Target, a DUF503 domain-containing protein from Chloroflexota: MIVSVCKLFLILPSRSLKDKRRIVRSLTEKAASRFRISVSEVDSNDVPAAAVIGMSSVSSESRHANSIIDRAIEFIQAERPDIEMMDVERETLTGF

Starting minibinder: MKKKTKKELKEELKQVRKDIKNFAAAMVIVGQHIKAQGGKNETLKKIFAMYANLYPNALREEKELEREIAEA

The predicted pose of the binder on its target:
């Protein structure tokens, strides 16, 4: 079993922390439900226009786990084309 | 109210059982990496917490599907 982990660094069209929280919650809940994966805000901050989302998938095959993350990224971009994705950090974890 | 067929319920149950196995494995692996990093990786802690939420939800979904299949 392997775990794929991803951090997405996003610029949002939000002007308030309340607006940011609504957008982030909507994205994370939809992606988690659609792909049956771990999705949540990480590295919380007080900047309305900036958010970091952590995502994780698990599979017996690395290619499959990474494919799920790729599709989740595409889903987020399609769901909110007004969001800019500044950076994507990826890592693969195995048991020891 | 759309009523699911027995076949559809069985396919859902198969997926939920796969999720249970996968989420349990993910918690073990992520937990090992958190421990190896001295408990200082806040991103992995959030990821673990979400799996810890997903796992019992999947167990409840399994029980509900088993009950629905028995009644179909």
């Amino acid at each position: 079993m392997i775990v794929s982990v991803c951090k997405l660094f996003l610029i949002l069209p939000s002007r308030s922390l309340k607006d940011k929280r609504r957008i982030v919650r909507s994205l994370t809940e939809k992606a988690a439900s659609r792909f049956r994966i771990s999705v949540s805000e990480v590295d919380s901050n007080d900047v309305p226009a900036a958010a970091v989302i952590g995502m994780s998938s698990v599979s017996s095959e690395s290619r499959h786990a990474n494919s799920i993350i790729d599709r989740a990224i595409e889903f987020i971009q399609a769901e909110r084309p007004d969001i800019e994705m500044m950076d994507v950090e990826r890592e693969t974890l195995t048991g020891f | 109210m759309k009523k699911k067929t027995k076949k559809e319920l069985k396919e859902e149950l198969k997926q939920v059982r796969k999720d249970i196995k996968n989420f349990a494995a993910a918690m073990v692996i992520v937990g090992q990496h958190i421990k190896a990093q001295g408990g200082k990786n806040e991103t992995l802690k959030k990821i673990f917490a979400m799996y810890a939420n997903l796992y019992p939800n999947a167990l409840r979904e399994e029980k509900e599907l088993e009950r629905e299949i028995a009644e179909a």

All structures and binding effects described here came from prediction, and none was measured in a laboratory.

## Variant 1

I29H + T43V + K46E was predicted to be severely damaging. No reliable complex emerged, leaving only the old contacts to reason from. Binder I29, on helix 1, had nestled among target M1, V3, L93, T94 and G95, while T43 and K46, on helix 2, had met target V42. A polar histidine plausibly suited that largely hydrophobic patch poorly, though its effect was not isolated.

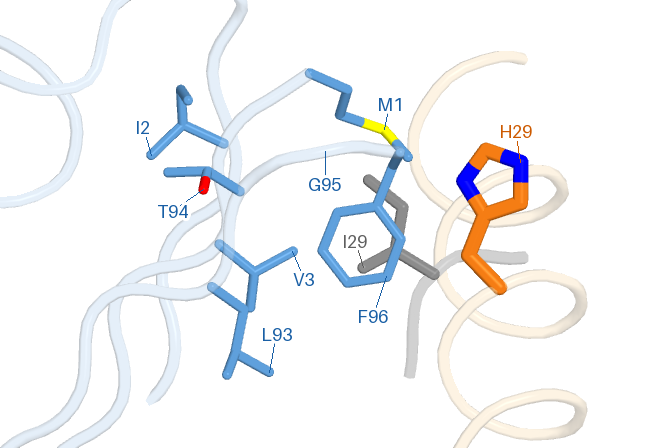
I29H near target M1, V3 and L93, with the old side chain gray, the new one orange and target residues blue. Only one of the repeated predictions is pictured each time, with dashes for its possible hydrogen bonds; a bond that most other predictions lack is treated as absent in the text.

## Variant 2

M50H was predicted to be advantageous and became the template. The methionine, on helix 2, had simply rested against target S38. Histidine kept that contact, extended it to V39, and hydrogen-bonded to S38 and the V39 backbone. The imidazole probably helped by satisfying polar groups on this strand. Binder T43 also traded packing against target K7 for a hydrogen bond.

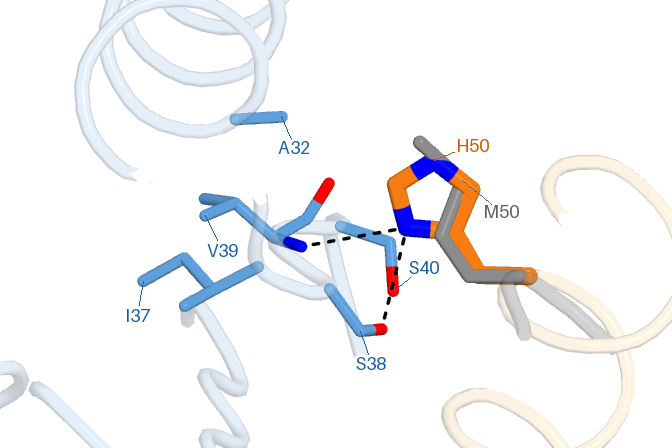
M50H beside target S38, V39 and S40.

## Variant 3

The prediction for D19Y + I29L + H50R + L54V was severely damaging, and the binder could not be placed with confidence. The substitutions removed binder D19's salt bridge to target R36, reshaped the hydrophobic side chain at 29, and replaced the histidine bonded to target S38 and V39. Binder L54 had only grazed target I37 and S38. Any of these changes could have contributed.

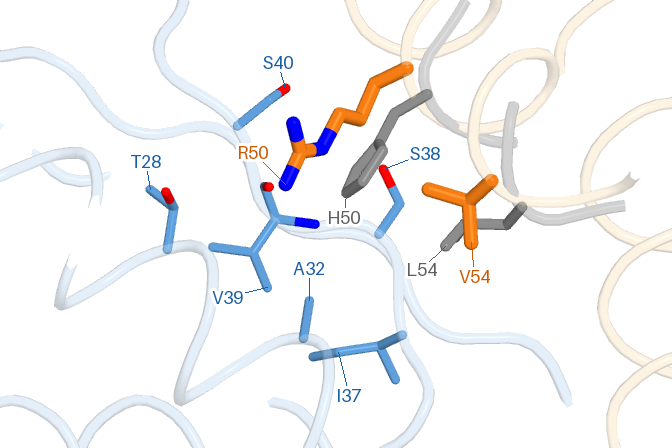
H50R + L54V laid onto the template's pose, near target I37, S38 and V39.

## Variant 4

Q15L + Q37R + I69V was also predicted to be severely damaging. On helix 1, L15 barely reached target R36, where glutamine had packed, while the previously unengaged position 37 gained a salt bridge to target E91. Position 69 stayed off the interface. Elsewhere, binder H50 lost its bond to the target's V39 backbone, and binder D19 and L44 lost packing against target R36 and L93. Those losses may have outweighed the new ion pair, but their cause was unclear.

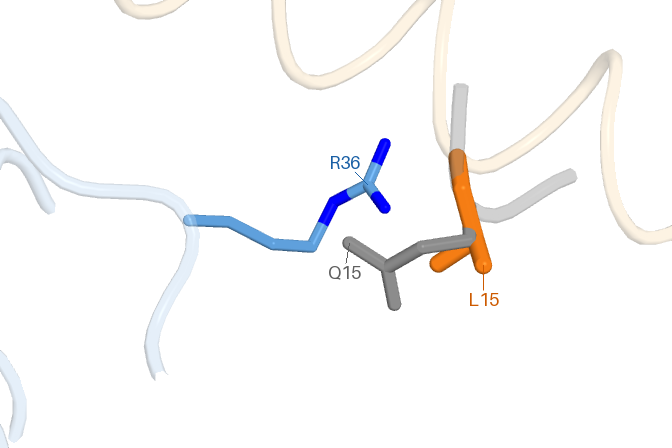
Q15L beside target R36.

## Variant 5

For Q15F + F23Y + Q32Y, the predicted effect was severely damaging, with no dependable binding mode. Binder Q15 and F23 had leaned on target R36, and Q32 had both touched target F96 and hydrogen-bonded to its backbone. Tyrosine may have been unable to reproduce that flexible amide's geometry, although the other helix 1 changes could equally have been responsible.

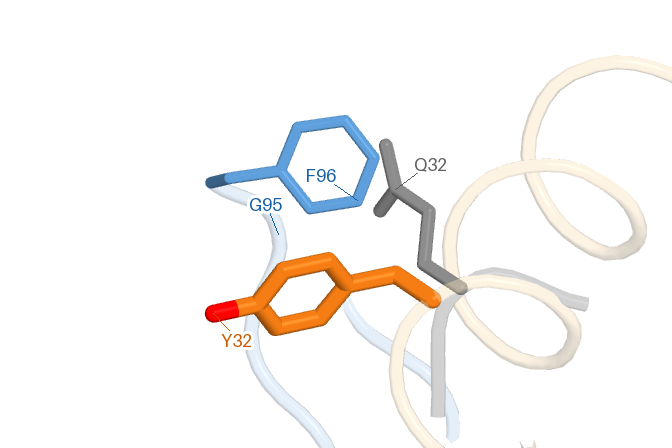
Q32Y near target G95 and F96.

## Variant 6

K35V was predicted to be tolerated, with essentially no change, and the template was retained. Neither lysine nor valine at this helix 1 position engaged the target consistently, which probably explains why losing the charge mattered little.

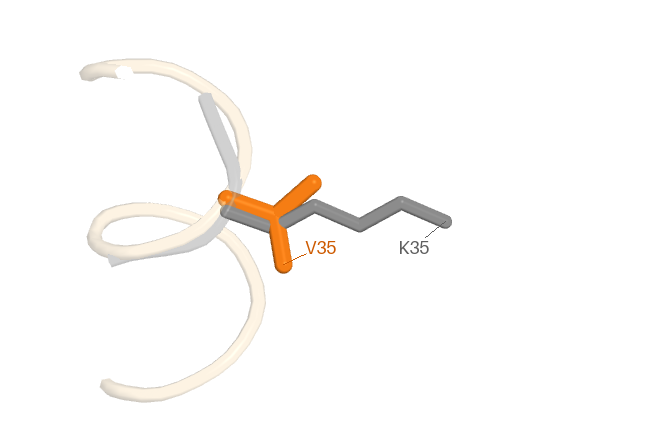
K35V, with no target residue close enough to draw.

## Variant 7

Q15L + Y51N + N53L, predicted to be advantageous, supplied the next template. On helix 2, Y51 had lain against target S38 and S56, hydrogen-bonding to the S56 side chain and backbone. The smaller asparagine kept just the side-chain bond, so an aromatic ring was apparently dispensable. L15 this time maintained the contact with target R36, and position 53 remained unengaged. With packing also lost at binder D19 and L44, the contacts did not readily explain the improvement.

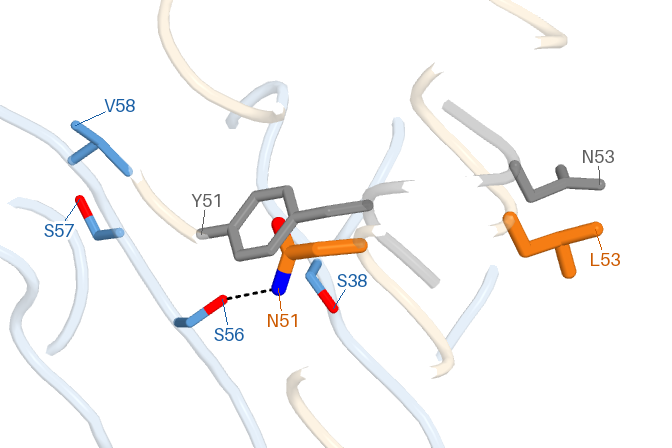
Y51N + N53L near target S38, S56 and V58.

## Variant 8

L15F + F23L + A26V + I47L was predicted to be heavily damaging. No convincing complex formed. Binder L15 had contacted target R36, F23 had only brushed it, A26 had skimmed target V3 and V58, and I47 had sat against target V5. All the replacements were hydrophobic, which suggested that shape mattered as well as greasiness.

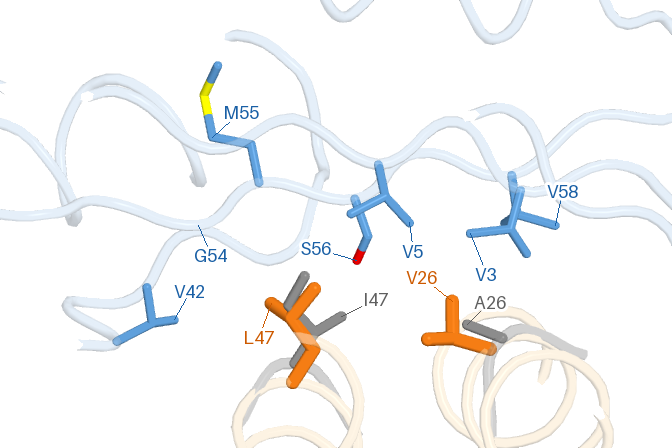
I47L + A26V near target V3, V5 and V58.

## Variant 9

The model predicted R60V to be tolerated, leaving the template unchanged. This helix 2 position had no persistent target contact with either side chain. Binder D19 regained packing against target R36, without appreciable benefit.

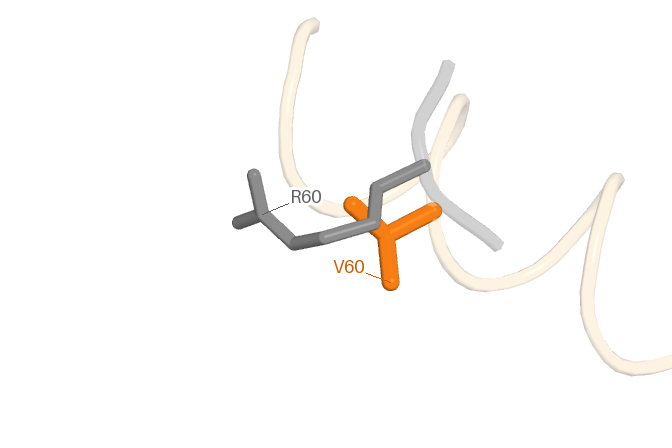
R60V, with no target residue within drawing range.

## Variant 10

On its own, I47R was predicted to be severely damaging. The isoleucine had covered target V5, and with arginine the model found no trustworthy arrangement. The likely reason was that a long, charged side chain could neither fit nor stay solvated where helix 2 met this nonpolar strand surface.

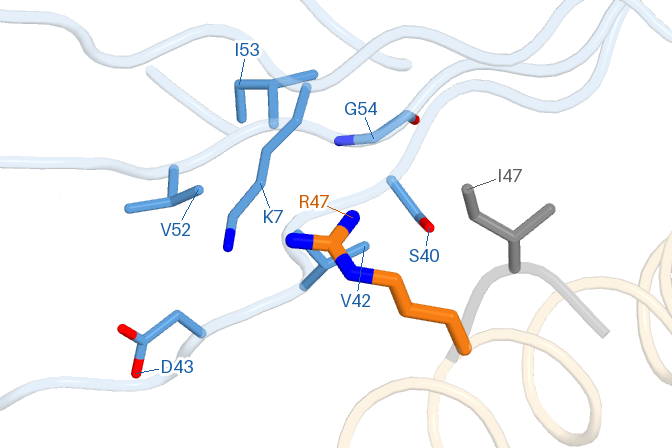
I47R laid onto the template's pose, near target K7, S40, V42 and G54.

## Variant 11

K7A + Q37R + N41D + P56H was predicted to be advantageous and was carried forward. Binder R37 formed a salt bridge with target E91, which glutamine had not engaged. Binder positions 7, 41 and 56 made no lasting target contact before or after. Binder F23 settled against target I37, while L44 left target V5.

The ion pair was an appealing explanation, but it had also appeared in variant 4. Replacing a proline within helix 2 might instead have steadied the fold.

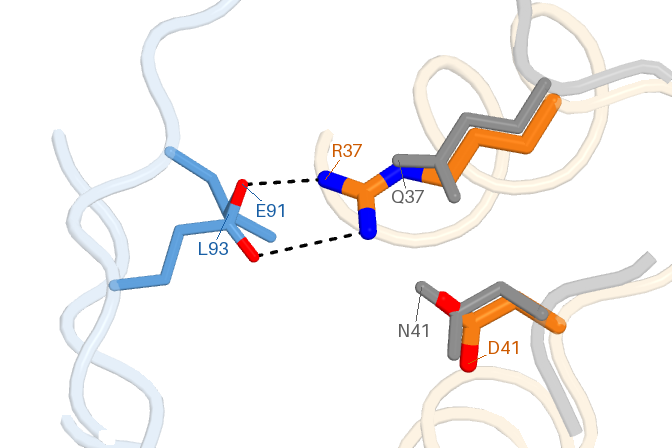
Q37R + N41D near target E91 and L93.

## Variant 12

A damaging effect was predicted for L15F + D19Y + F23E. F15 scarcely reached target R36, which leucine had contacted. Y19 exchanged the salt bridge to R36 for packing and a backbone hydrogen bond, and E23 gave up phenylalanine's contact with target I37, merely grazing V58. Helix 1 gained some packing elsewhere, but binder I47 lost target V5. The new contacts apparently did not compensate for the lost charge pairing and hydrophobic cover.

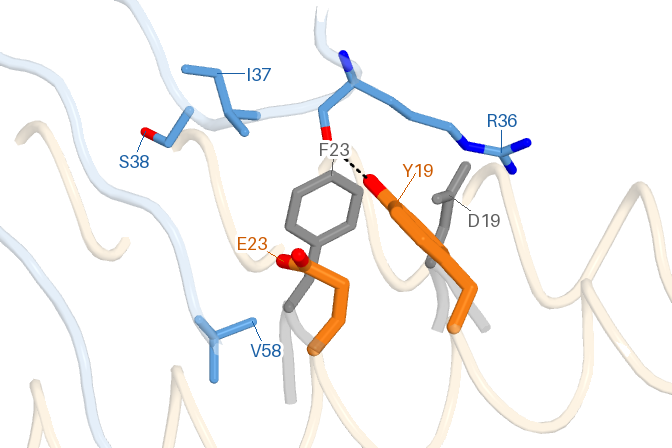
F23E + D19Y near target R36, I37 and V58.

## Variant 13

N51D was predicted to be damaging. Aspartate kept the hydrogen bond to target S56 and added one to S38, but neighboring binder H50 lost its own bond to S38 and its contact with target V39. The carboxylate may have competed with histidine for the serine, and would be costlier to desolvate than the neutral asparagine or tyrosine.

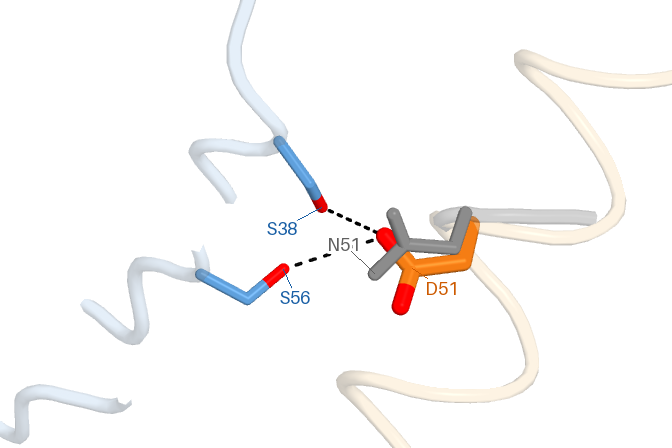
N51D beside target S38 and S56.

## Variant 14

With I29V + H33F + I47G, the prediction was severely damaging and the docking uncertain. Valine shortened the side chain facing target M1, V3 and L93, and glycine removed the one covering target V5 and G54. Binder H33 had contacted target L93 and F96 while hydrogen-bonding to the T94 backbone, a bond phenylalanine's ring cannot make. The individual costs could not be separated.

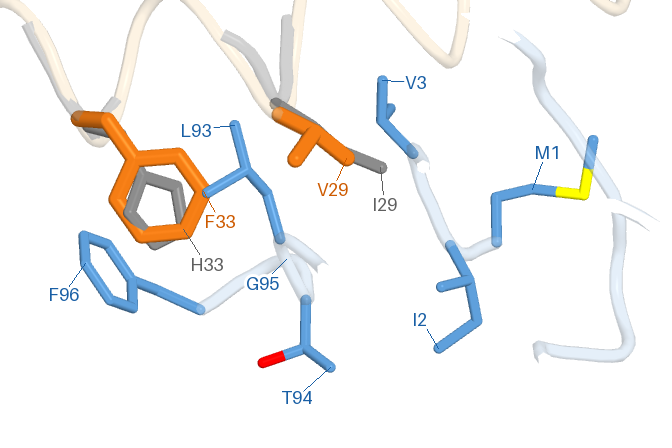
I29V + H33F laid onto the template's pose, near target V3, L93, T94 and F96.

## Variant 15

A26L + H33F + K46R + H50Y was predicted to be strongly damaging. Again no credible complex resulted. Both interface histidines were replaced, putting their hydrogen bonds to target T94 and S38 at risk. Larger side chains also arrived at binder 26, near target V3 and V58, and at 46, against target V42, so crowding was another possible cause.

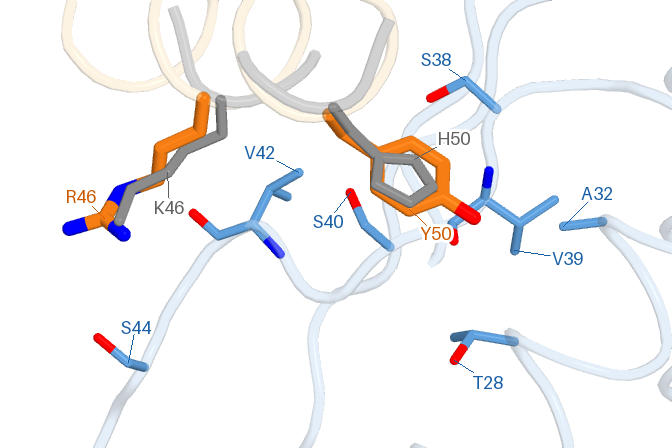
H50Y + K46R laid onto the template's pose, near target S38, S40 and V42.

## Variant 16

I29D + T43Y + K46Y was predicted to be severely damaging, with no well-defined placement. Aspartate brought a charge to the position facing target M1, V3 and L93, probably an expensive burial. Bulky rings replaced binder T43, which had hydrogen-bonded to target K7, and K46, which had shared its contact with target V42.

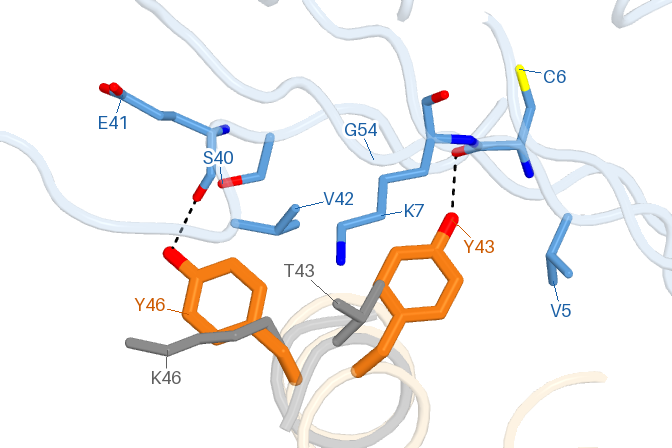
T43Y + K46Y near target K7, S40 and V42.

## The final design

Variant 11 was the best overall, with a confidently modelled interface and a large predicted improvement over the start. It carried K7A + Q15L + Q37R + N41D + M50H + Y51N + N53L + P56H.

Final sequence: MKKKTKAELKEELKLVRKDIKNFAAAMVIVGQHIKARGGKDETLKKIFAHNALLYHNALREEKELEREIAEA

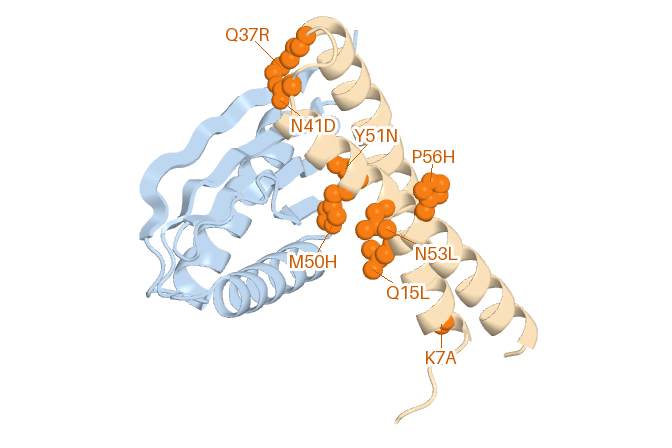
The final complex, with the target pale blue, the binder pale orange and side chains that differ from the start as orange spheres.

## What the target wants

The predictions favored hydrophobic side chains of the right shape over the target's nonpolar surface: binder I47 on target V5 and G54, and binder I29 among target M1, V3, L93 and G95. At the target's serines they favored neutral hydrogen-bonding partners, binder H50 for S38 and N51 for S56. The evidence was firmest at 47, 50 and 51, where single substitutions were tested.

Around these, the favored design paired binder D19 with target R36 and binder R37 with target E91. Binder Q32 and H33 bonded to the target backbone at F96 and T94, binder T43 bonded to target K7, and binder L15 and F23 covered target R36 and I37.

The predictions argued against arginine at binder 47 and aspartate at 51, and more tentatively against altering I29 or H33 or adding bulk at 26, 43 and 46. Binder positions 35 and 60, which made no steady target contact, accepted valine with little predicted effect.